Q: What surface of the target does the binder cover?

A: The target is a putative restriction endonuclease domain-containing protein from Streptomyces. The binder, a 90-residue miniprotein, lies along an exposed strand and extends over the N-terminal segment and a nearby helix. All structures and effects on binding described here are computed, not measured.

Q: These are the starting sequences.

Target: MSVAATDHTGPWTVDQVLALPEDRTTRYELLGESLVMSPAPGLRHQRASRRLANILEAAAHAAGAPVEVLEAVNVTLPSGLVVPDIVVVDKAAATEDIVSIDADAVQLVVELVSPGNKTMDRKFKPMLYAEAAVPYFWRLEFDPAPRLIVSELDSGRYVESTTALAGAMTRIDAPFPVDIDPAGLPRQ

Binder: MKVKEFLEKAPDIVKKYIRNDEDDDFFFMLDNNDDGSKLIRIFMLIDDDEDGDEYLYEIEFFFDKNGELVKIRKFFYVNGELLELEVEFL

Backbone model:
């Protein structure tokens, strides 16, 4: 845990969180004025993230979608600063070497649920992404078997449209066509 | 107990207030007030696959201006409904 995080006084700001020293064991996010300190993801999580990002990148390219697929980048929301596991952003928004991306350039956020982050990924972050008008939100659950819950923003709330179960290829049509079988994502 | 000591010992402290035998990690939400006081919140969500119930523990640790832990507030929810609220002053 960073000494800067424990010695801070007063409400946190985005710039203050971005200025925190790097910590390989802790991920920092800002929800409203609350600093969120989460454990760094484990190997199963990182393996699945890389594979899903590769699948999304290949599908986006095949569809001619003008997007970029990025992992673990800072996203500025109206209500804070988050570090989604995977984002799909408008390619035009990624033209500078910047430390954060505005949420209005984000088409899709994917969260891979870790045991220590269930409340964050299932409850808090979807509310923040919906407030930011992010069109699509996906959640990957690992246990008891990998499954991908696919949601679309409708009237300020996410509505689940598809669940991709492990063991079968599932076609997801938005934000661009992609075929996914979640079984292979966490596999060693 | 000071904030830094709390964060170092948090897994053991949390086990005293949440009866969970699983060895799960958790996240902290830290709120800092202008007067130097702090609030640390911990959330632990437990799924009951057999019954389909969702259990949520929320624990709030209040630290005064001098960084001393002075109050603990504990919430227990089932399927989003608050069933228990306990307050402990130190």
């Amino acid at each position: 845990m960073s000494v800067a995080a424990t010695d801070h006084t007063g409400p946190w700001t985005v710039d203050q969180v971005l200025a925190l020293p790097e910590d390989r064991t802790t991920r920092y996010e800002l929800l409203g004025e609350s600093l969120v300190m989460s454990p760094a993801p484990g190997l199963r999580h990182q393996r699945a993230s890389r594979r899903l990002a590769n699948i999304l990148e290949a599908a986006a390219h095949a569809a001619g979608a003008p997007v970029e697929v990025l992992e673990a980048v800072n996203v500025t929301l109206p209500s804070g600063l988050v570090v989604p596991d995977i984002v799909v952003v408008d390619k035009a928004a990624a033209t500078e070497d910047i430390v954060s991306i505005d949420a209005d350039a984000v088409q899709l956020v994917v969260e891979l649920v870790s045991p220590g982050n269930k409340t964050m990924d299932r409850k808090f972050k979807p509310m923040l992404y919906a407030e930011a008008a992010v069109p699509y939100f996906w959640r990957l659950e690992f246990d008891p078997a990998p499954r991908l819950i696919v949601s679309e923003l409708d009237s300020g709330r996410y509505v689940e449209s598809t669940t991709a179960l492990a063991g079968a290829m599932t076609r997801i049509d938005a934000p661009f066509p992609v075929d996914i079988d979640p079984a292979g994502l966490p596999r060693q | 107990m000071k904030v830094k000591e709390f964060l170092e010992k948090a897994p053991d402290i949390v086990k005293k207030y949440i009866r969970n035998d699983e060895d799960d990690d958790f996240f902290f939400m830290l709120d800092n007030n202008d007067d130097g006081s702090k609030l640390i919140r911990i959330f632990m969500l437990i799924d009951d696959d057999e019954d389909g119930d969702e259990y949520l523990y929320e624990i709030e640790f209040f630290f005064d201006k001098n960084g001393e832990l002075v109050k603990i507030r504990k919430f227990f929810y089932v399927n989003g409904e608050l069933l228990e609220l306990e307050v402990e002053f130190l």

What does L30→Y/L45→H do, in the binder's first and second strands?

A: It ranks worse than the start. Y30 keeps leucine's contacts with target L35 and M37 and adds W12, while H45 stays against K118 and hydrogen-bonds to T119. However, the binder's F27 and K38 lose hydrogen bonds to target G116 and H8. Either substitution could be responsible.

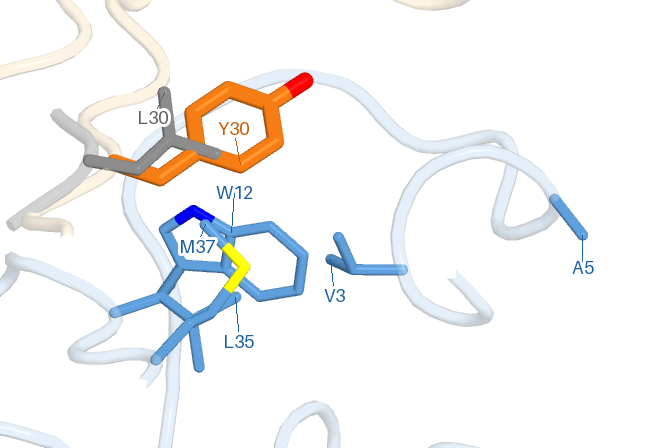
L30→Y near target W12, L35 and M37, with the old side chain gray, the new one orange and target residues blue. Each close-up shows one of several predicted models, with close polar atoms joined by dashes; the text follows the consensus of the predictions, so the two can differ.

Q: And D24→V, in the loop before the binder's first strand?

A: The calculation strongly disfavors it. Aspartate only grazes target P115, and valine makes no lasting contact. Binder D25 shifts from target P39 to P115 and G116, and F27 loses its backbone bond to G116. Branching close to the backbone may distort this loop.

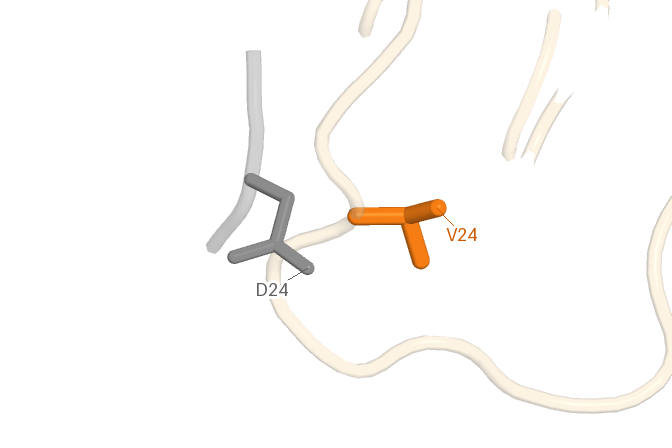
D24→V, with the old binder laid onto the new pose and no target residue close enough to draw.

Q: What about L45→A alone?

A: This ranks far worse. Leucine rests against target K118, whereas alanine just brushes T119, and binder F43 loses its contact with T119. Leucine's bulk probably helps seat the binder's sheet against the target helix.

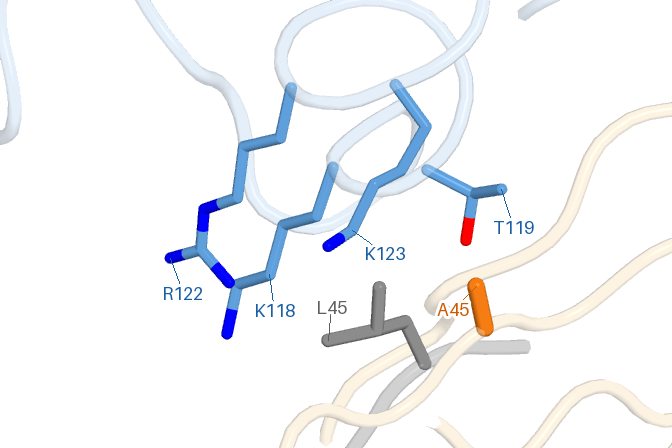
L45→A near target K118, T119, R122 and K123.

Q: How does F26→I fare in the binder's loop?

A: It is heavily disfavored. Both residues make only glancing contact with target P39 and G116, so direct contacts explain little. Neighboring F27 loses its bond to G116, which may reflect a change in loop shape.

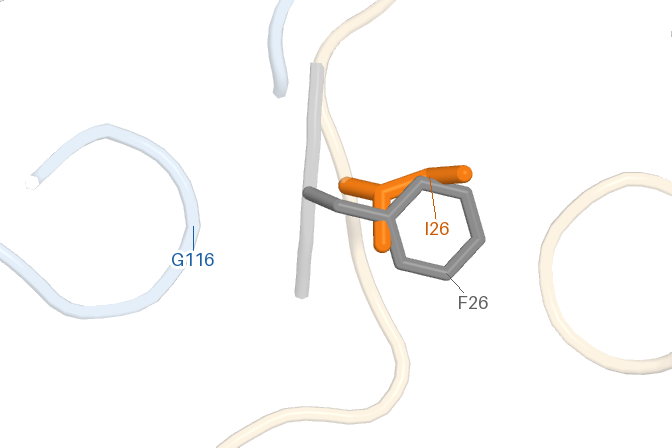
F26→I near target G116.

Q: What happens with M29→K in the binder's first strand?

A: The design ranks far worse, and no reliable bound arrangement emerges. Methionine sits among target L31, V36 and F124. Lysine has a similar length, but burying its charge in that hydrophobic patch is likely to be costly.

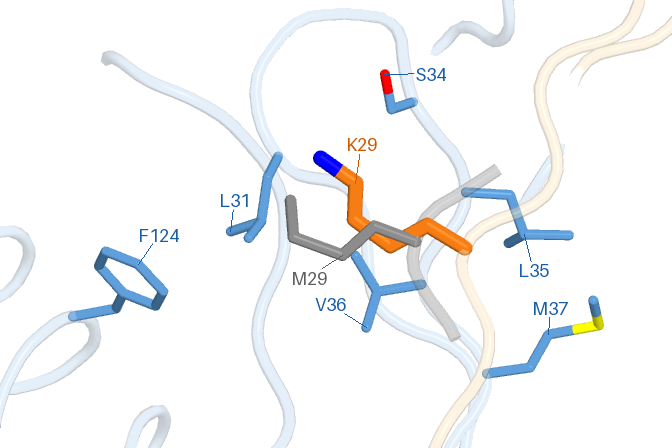
M29→K beside target L31, V36 and F124.

Q: And the pair L30→A/F43→V?

A: It also ranks far worse, with the binder's placement uncertain. L30 normally covers target L35 and M37, and F43 covers T119 and F124. Shrinking both presumably removes too much hydrophobic contact, though their shares cannot be separated.

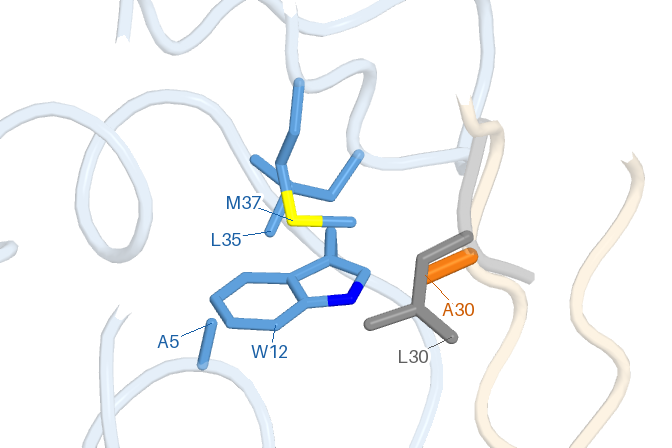
L30→A near target A5, W12, L35 and M37.

Q: What does F28→V do in the binder's first strand?

A: The calculation disfavors it by a wide margin. Valine retains both the backbone hydrogen bond and the contact with target M37. Nearby, binder D25 moves from P39 to K118, and F27 loses S38 and G116. A short side chain may support this stretch poorly.

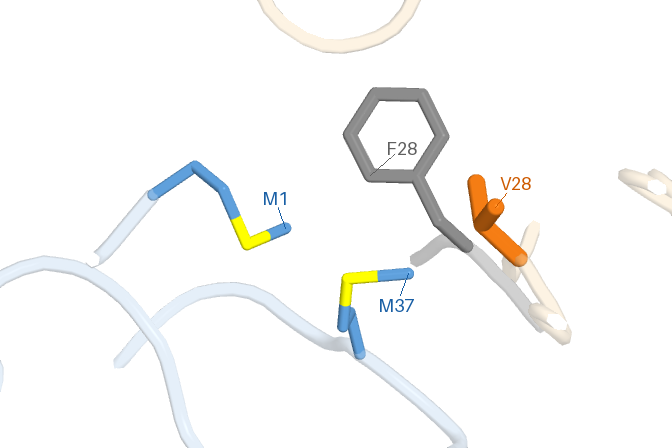
F28→V beside target M1 and M37.

Q: How about D25→W, back in the loop?

A: It ranks worse. Aspartate touches target P39, while tryptophan spreads over S38, P39, G116 and N117 and forms a backbone bond with G116. These gains don't explain the result, but they show that more contact need not mean stronger predicted binding.

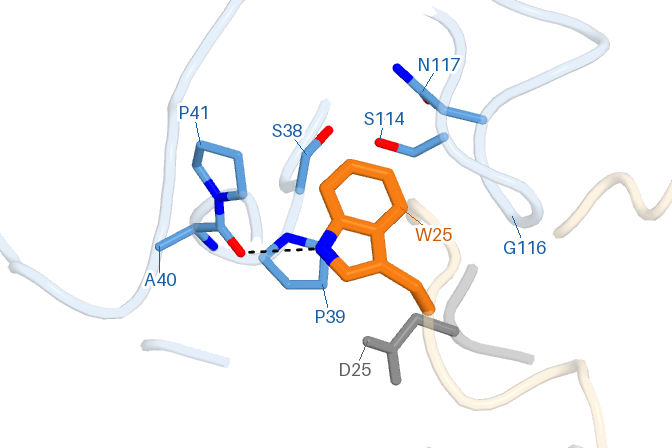
D25→W near target S38, P39, G116 and N117.

Q: And L30→E?

A: Glutamate is strongly disfavored, and the complex cannot be modelled with confidence. Leucine pairs its backbone with target L35 and lays its side chain against L35 and M37. A carboxylate there would probably shed water without finding a compensating partner.

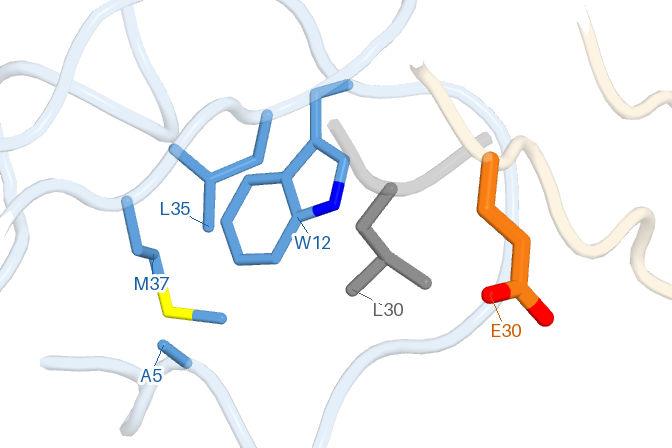
L30→E near target W12, L35 and M37.

Q: What comes of D24→A/N32→S?

A: The ranking is about the same. A24 grazes target P115 as aspartate does, and S32 touches T9 and G10 where asparagine touches H8 and G10. The penalty for valine at 24 therefore seems unlikely to come simply from removing the charge.

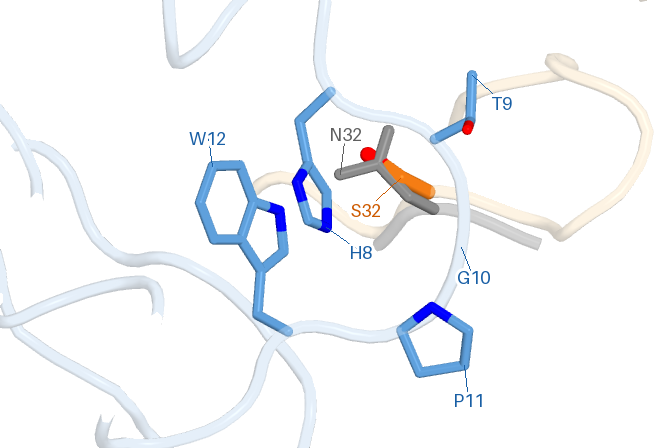
N32→S near target H8, T9 and G10.

Q: And D34→E, in the loop after the binder's first strand?

A: It makes no appreciable difference. Aspartate skims target G10 and P11, and the longer glutamate settles against P11. With the charge preserved, this peripheral position appears to accept either length.

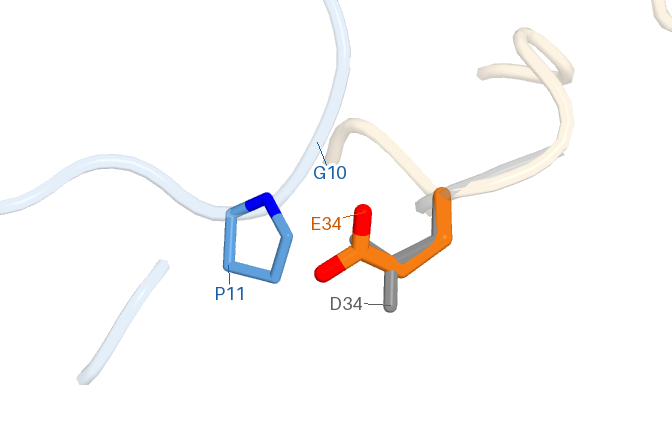
D34→E beside target G10 and P11.

Q: How does N33→H/F43→W compare?

A: The pair is disfavored. H33 keeps the backbone bond to target G10, and W43 meets T119 and F124 just as phenylalanine does. The contacts offer no clear explanation, and neither substitution is tested alone.

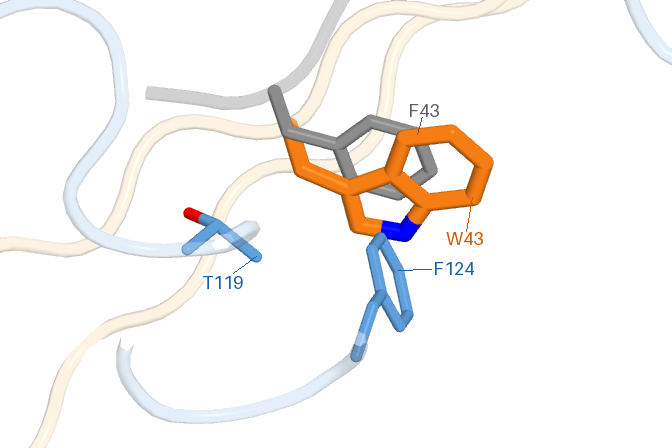
F43→W beside target T119 and F124.

Q: What about F27→H, just before the binder's first strand?

A: This ranks far worse. Phenylalanine contacts target V36, S38, T119, M120 and F124. Histidine keeps S38 and M120 and hydrogen-bonds to S38 and N117, but gives up V36, T119, F124 and the backbone bond to G116. Polar bonds apparently cannot replace a hydrophobic ring between the target's strand and helix.

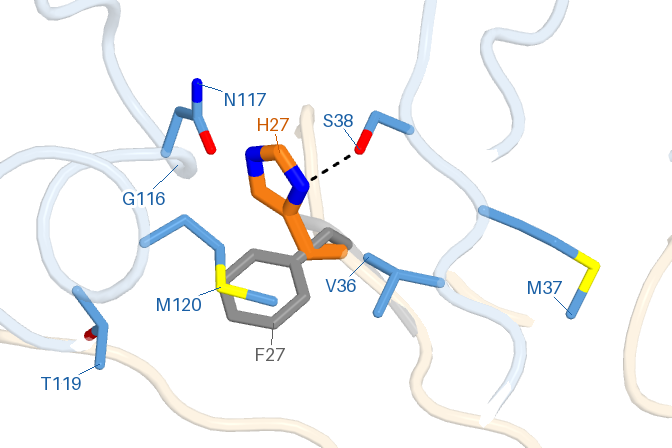
F27→H among target V36, S38, N117, T119 and M120.

Q: And F28→L?

A: The ranking is essentially unchanged. Leucine preserves the backbone bond and contact with target M37 and also reaches M1. Set beside valine, this suggests that the position needs sufficient reach, but not necessarily a ring.

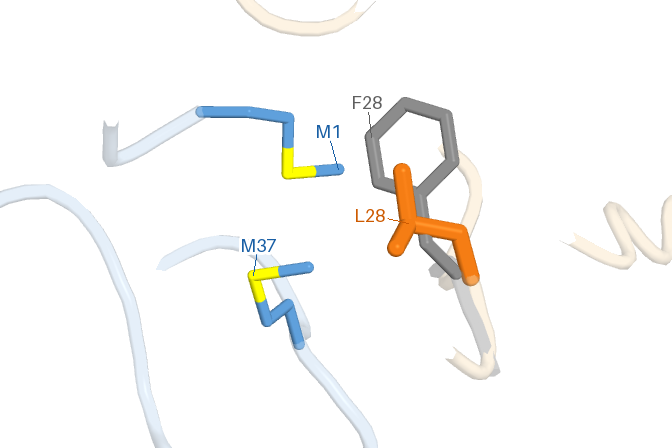
F28→L beside target M1 and M37.

Q: What does L7→F do in the binder's first helix?

A: It ranks better and becomes the best design so far, so F7 is carried forward. Leucine touches only target M1, while phenylalanine adds T6 and M37. The larger ring plausibly fills space between the target's N-terminal segment and its strand.

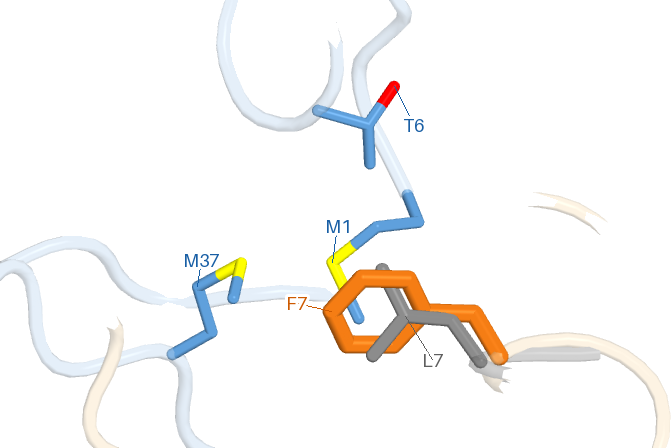
L7→F near target M1, T6 and M37.

Q: On that design, how does F26→H/F43→K fare?

A: It ranks far worse than the best design so far. H26 moves closer to target P39 and forms a backbone bond with G116. K43 keeps F124 but loses T119, and binder F27 loses F124. A charge beside that hydrophobic patch is a plausible cause, but position 26 is also sensitive on its own.

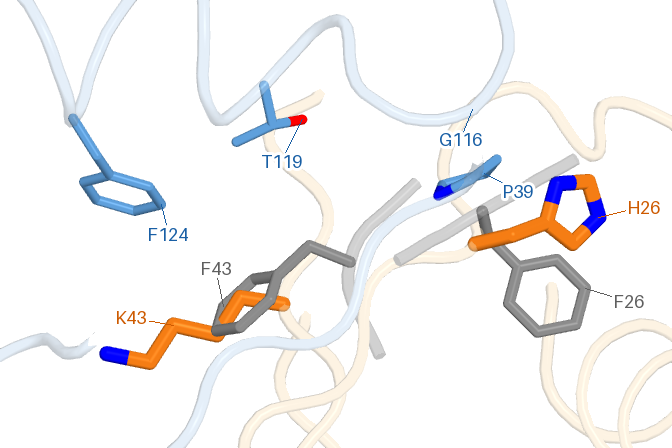
F26→H/F43→K near target P39, G116, T119 and F124.

Q: And F7→M/E54→R, in the binder's first helix and third strand?

A: The calculation strongly disfavors the pair. M7 holds target M1 and M37 but loses T6. E54 forms a salt bridge with target K123, whereas arginine finds no stable partner and may be repelled by the basic helix. Both losses could contribute.

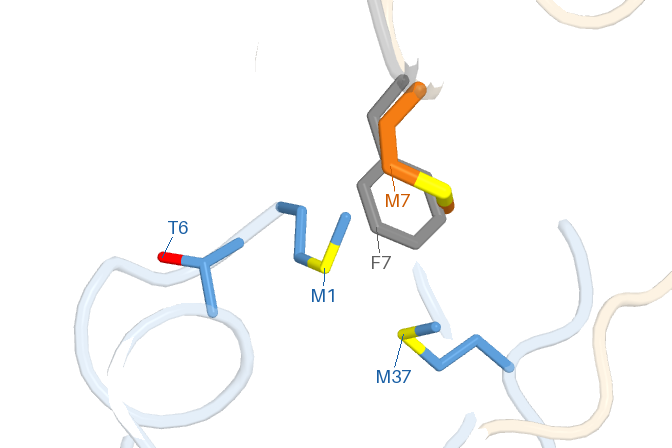
F7→M near target M1, T6 and M37.

Q: What about F28→Y/D49→Y?

A: This pair is favored over the best design so far, and both substitutions are kept. Y28 retains phenylalanine's contacts with target M1 and M37. In a binder loop, D49 has no persistent partner, but Y49 lies against target D143 and P144. Binder D47 and E54 gain salt bridges to K118 and R122 respectively, and L56 reaches T119. The wider footprint may explain the gain, though neither substitution is isolated.

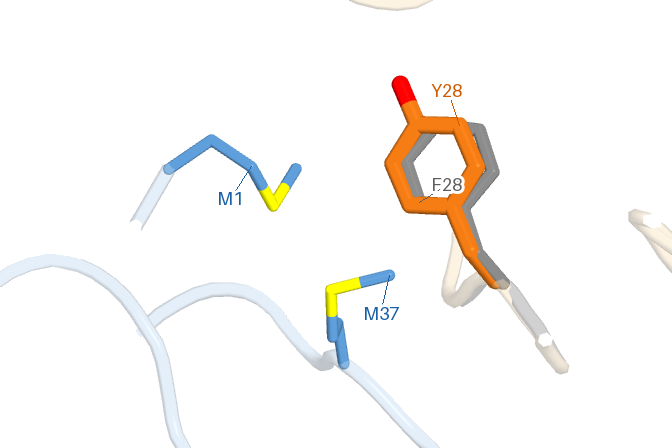
F28→Y beside target M1 and M37.

Q: Which design is best overall?

A: The one carrying L7→F/F28→Y/D49→Y. It ranks far better than the start, and its interface is predicted with confidence.

Final binder: MKVKEFFEKAPDIVKKYIRNDEDDDFFYMLDNNDDGSKLIRIFMLIDDYEDGDEYLYEIEFFFDKNGELVKIRKFFYVNGELLELEVEFL

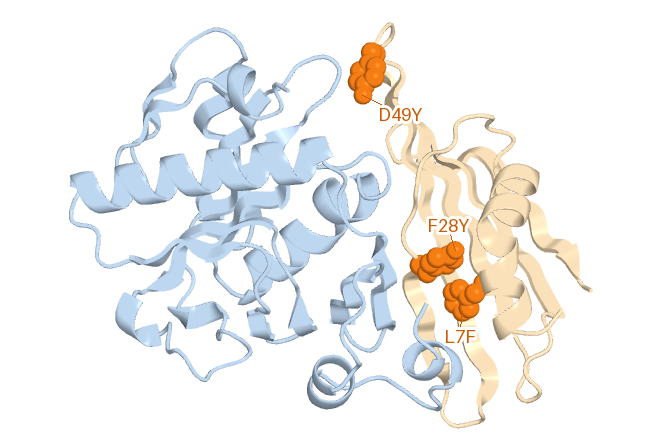
The final complex, with the target pale blue, the binder pale orange and side chains that differ from the start as orange spheres.

Q: What does this target want from a binder?

A: The predictions favor a strand whose backbone pairs with target M37 and L35 through binder positions 28 and 30, with hydrophobic side chains on both faces. On one face, binder F27, M29 and F43 cover the patch around target V36 and F124. On the other, F7, L30 and a sizeable residue at 28 (phenylalanine, leucine or tyrosine) surround target M37.

At the target's basic helix, the favored design keeps L45 against K118 and offers acidic D47 and E54 to K118, R122 and K123. Y49 extends the interface to target P144, although its own contribution is uncertain. Binder positions 32 and 34 appear to tolerate modest changes.

The calculations argue against charges at binder positions 29 and 30, histidine at 27, and small side chains at 28 and 45. They also disfavor valine at 24, tryptophan at 25 and isoleucine at 26, so even loop residues with little target contact call for care.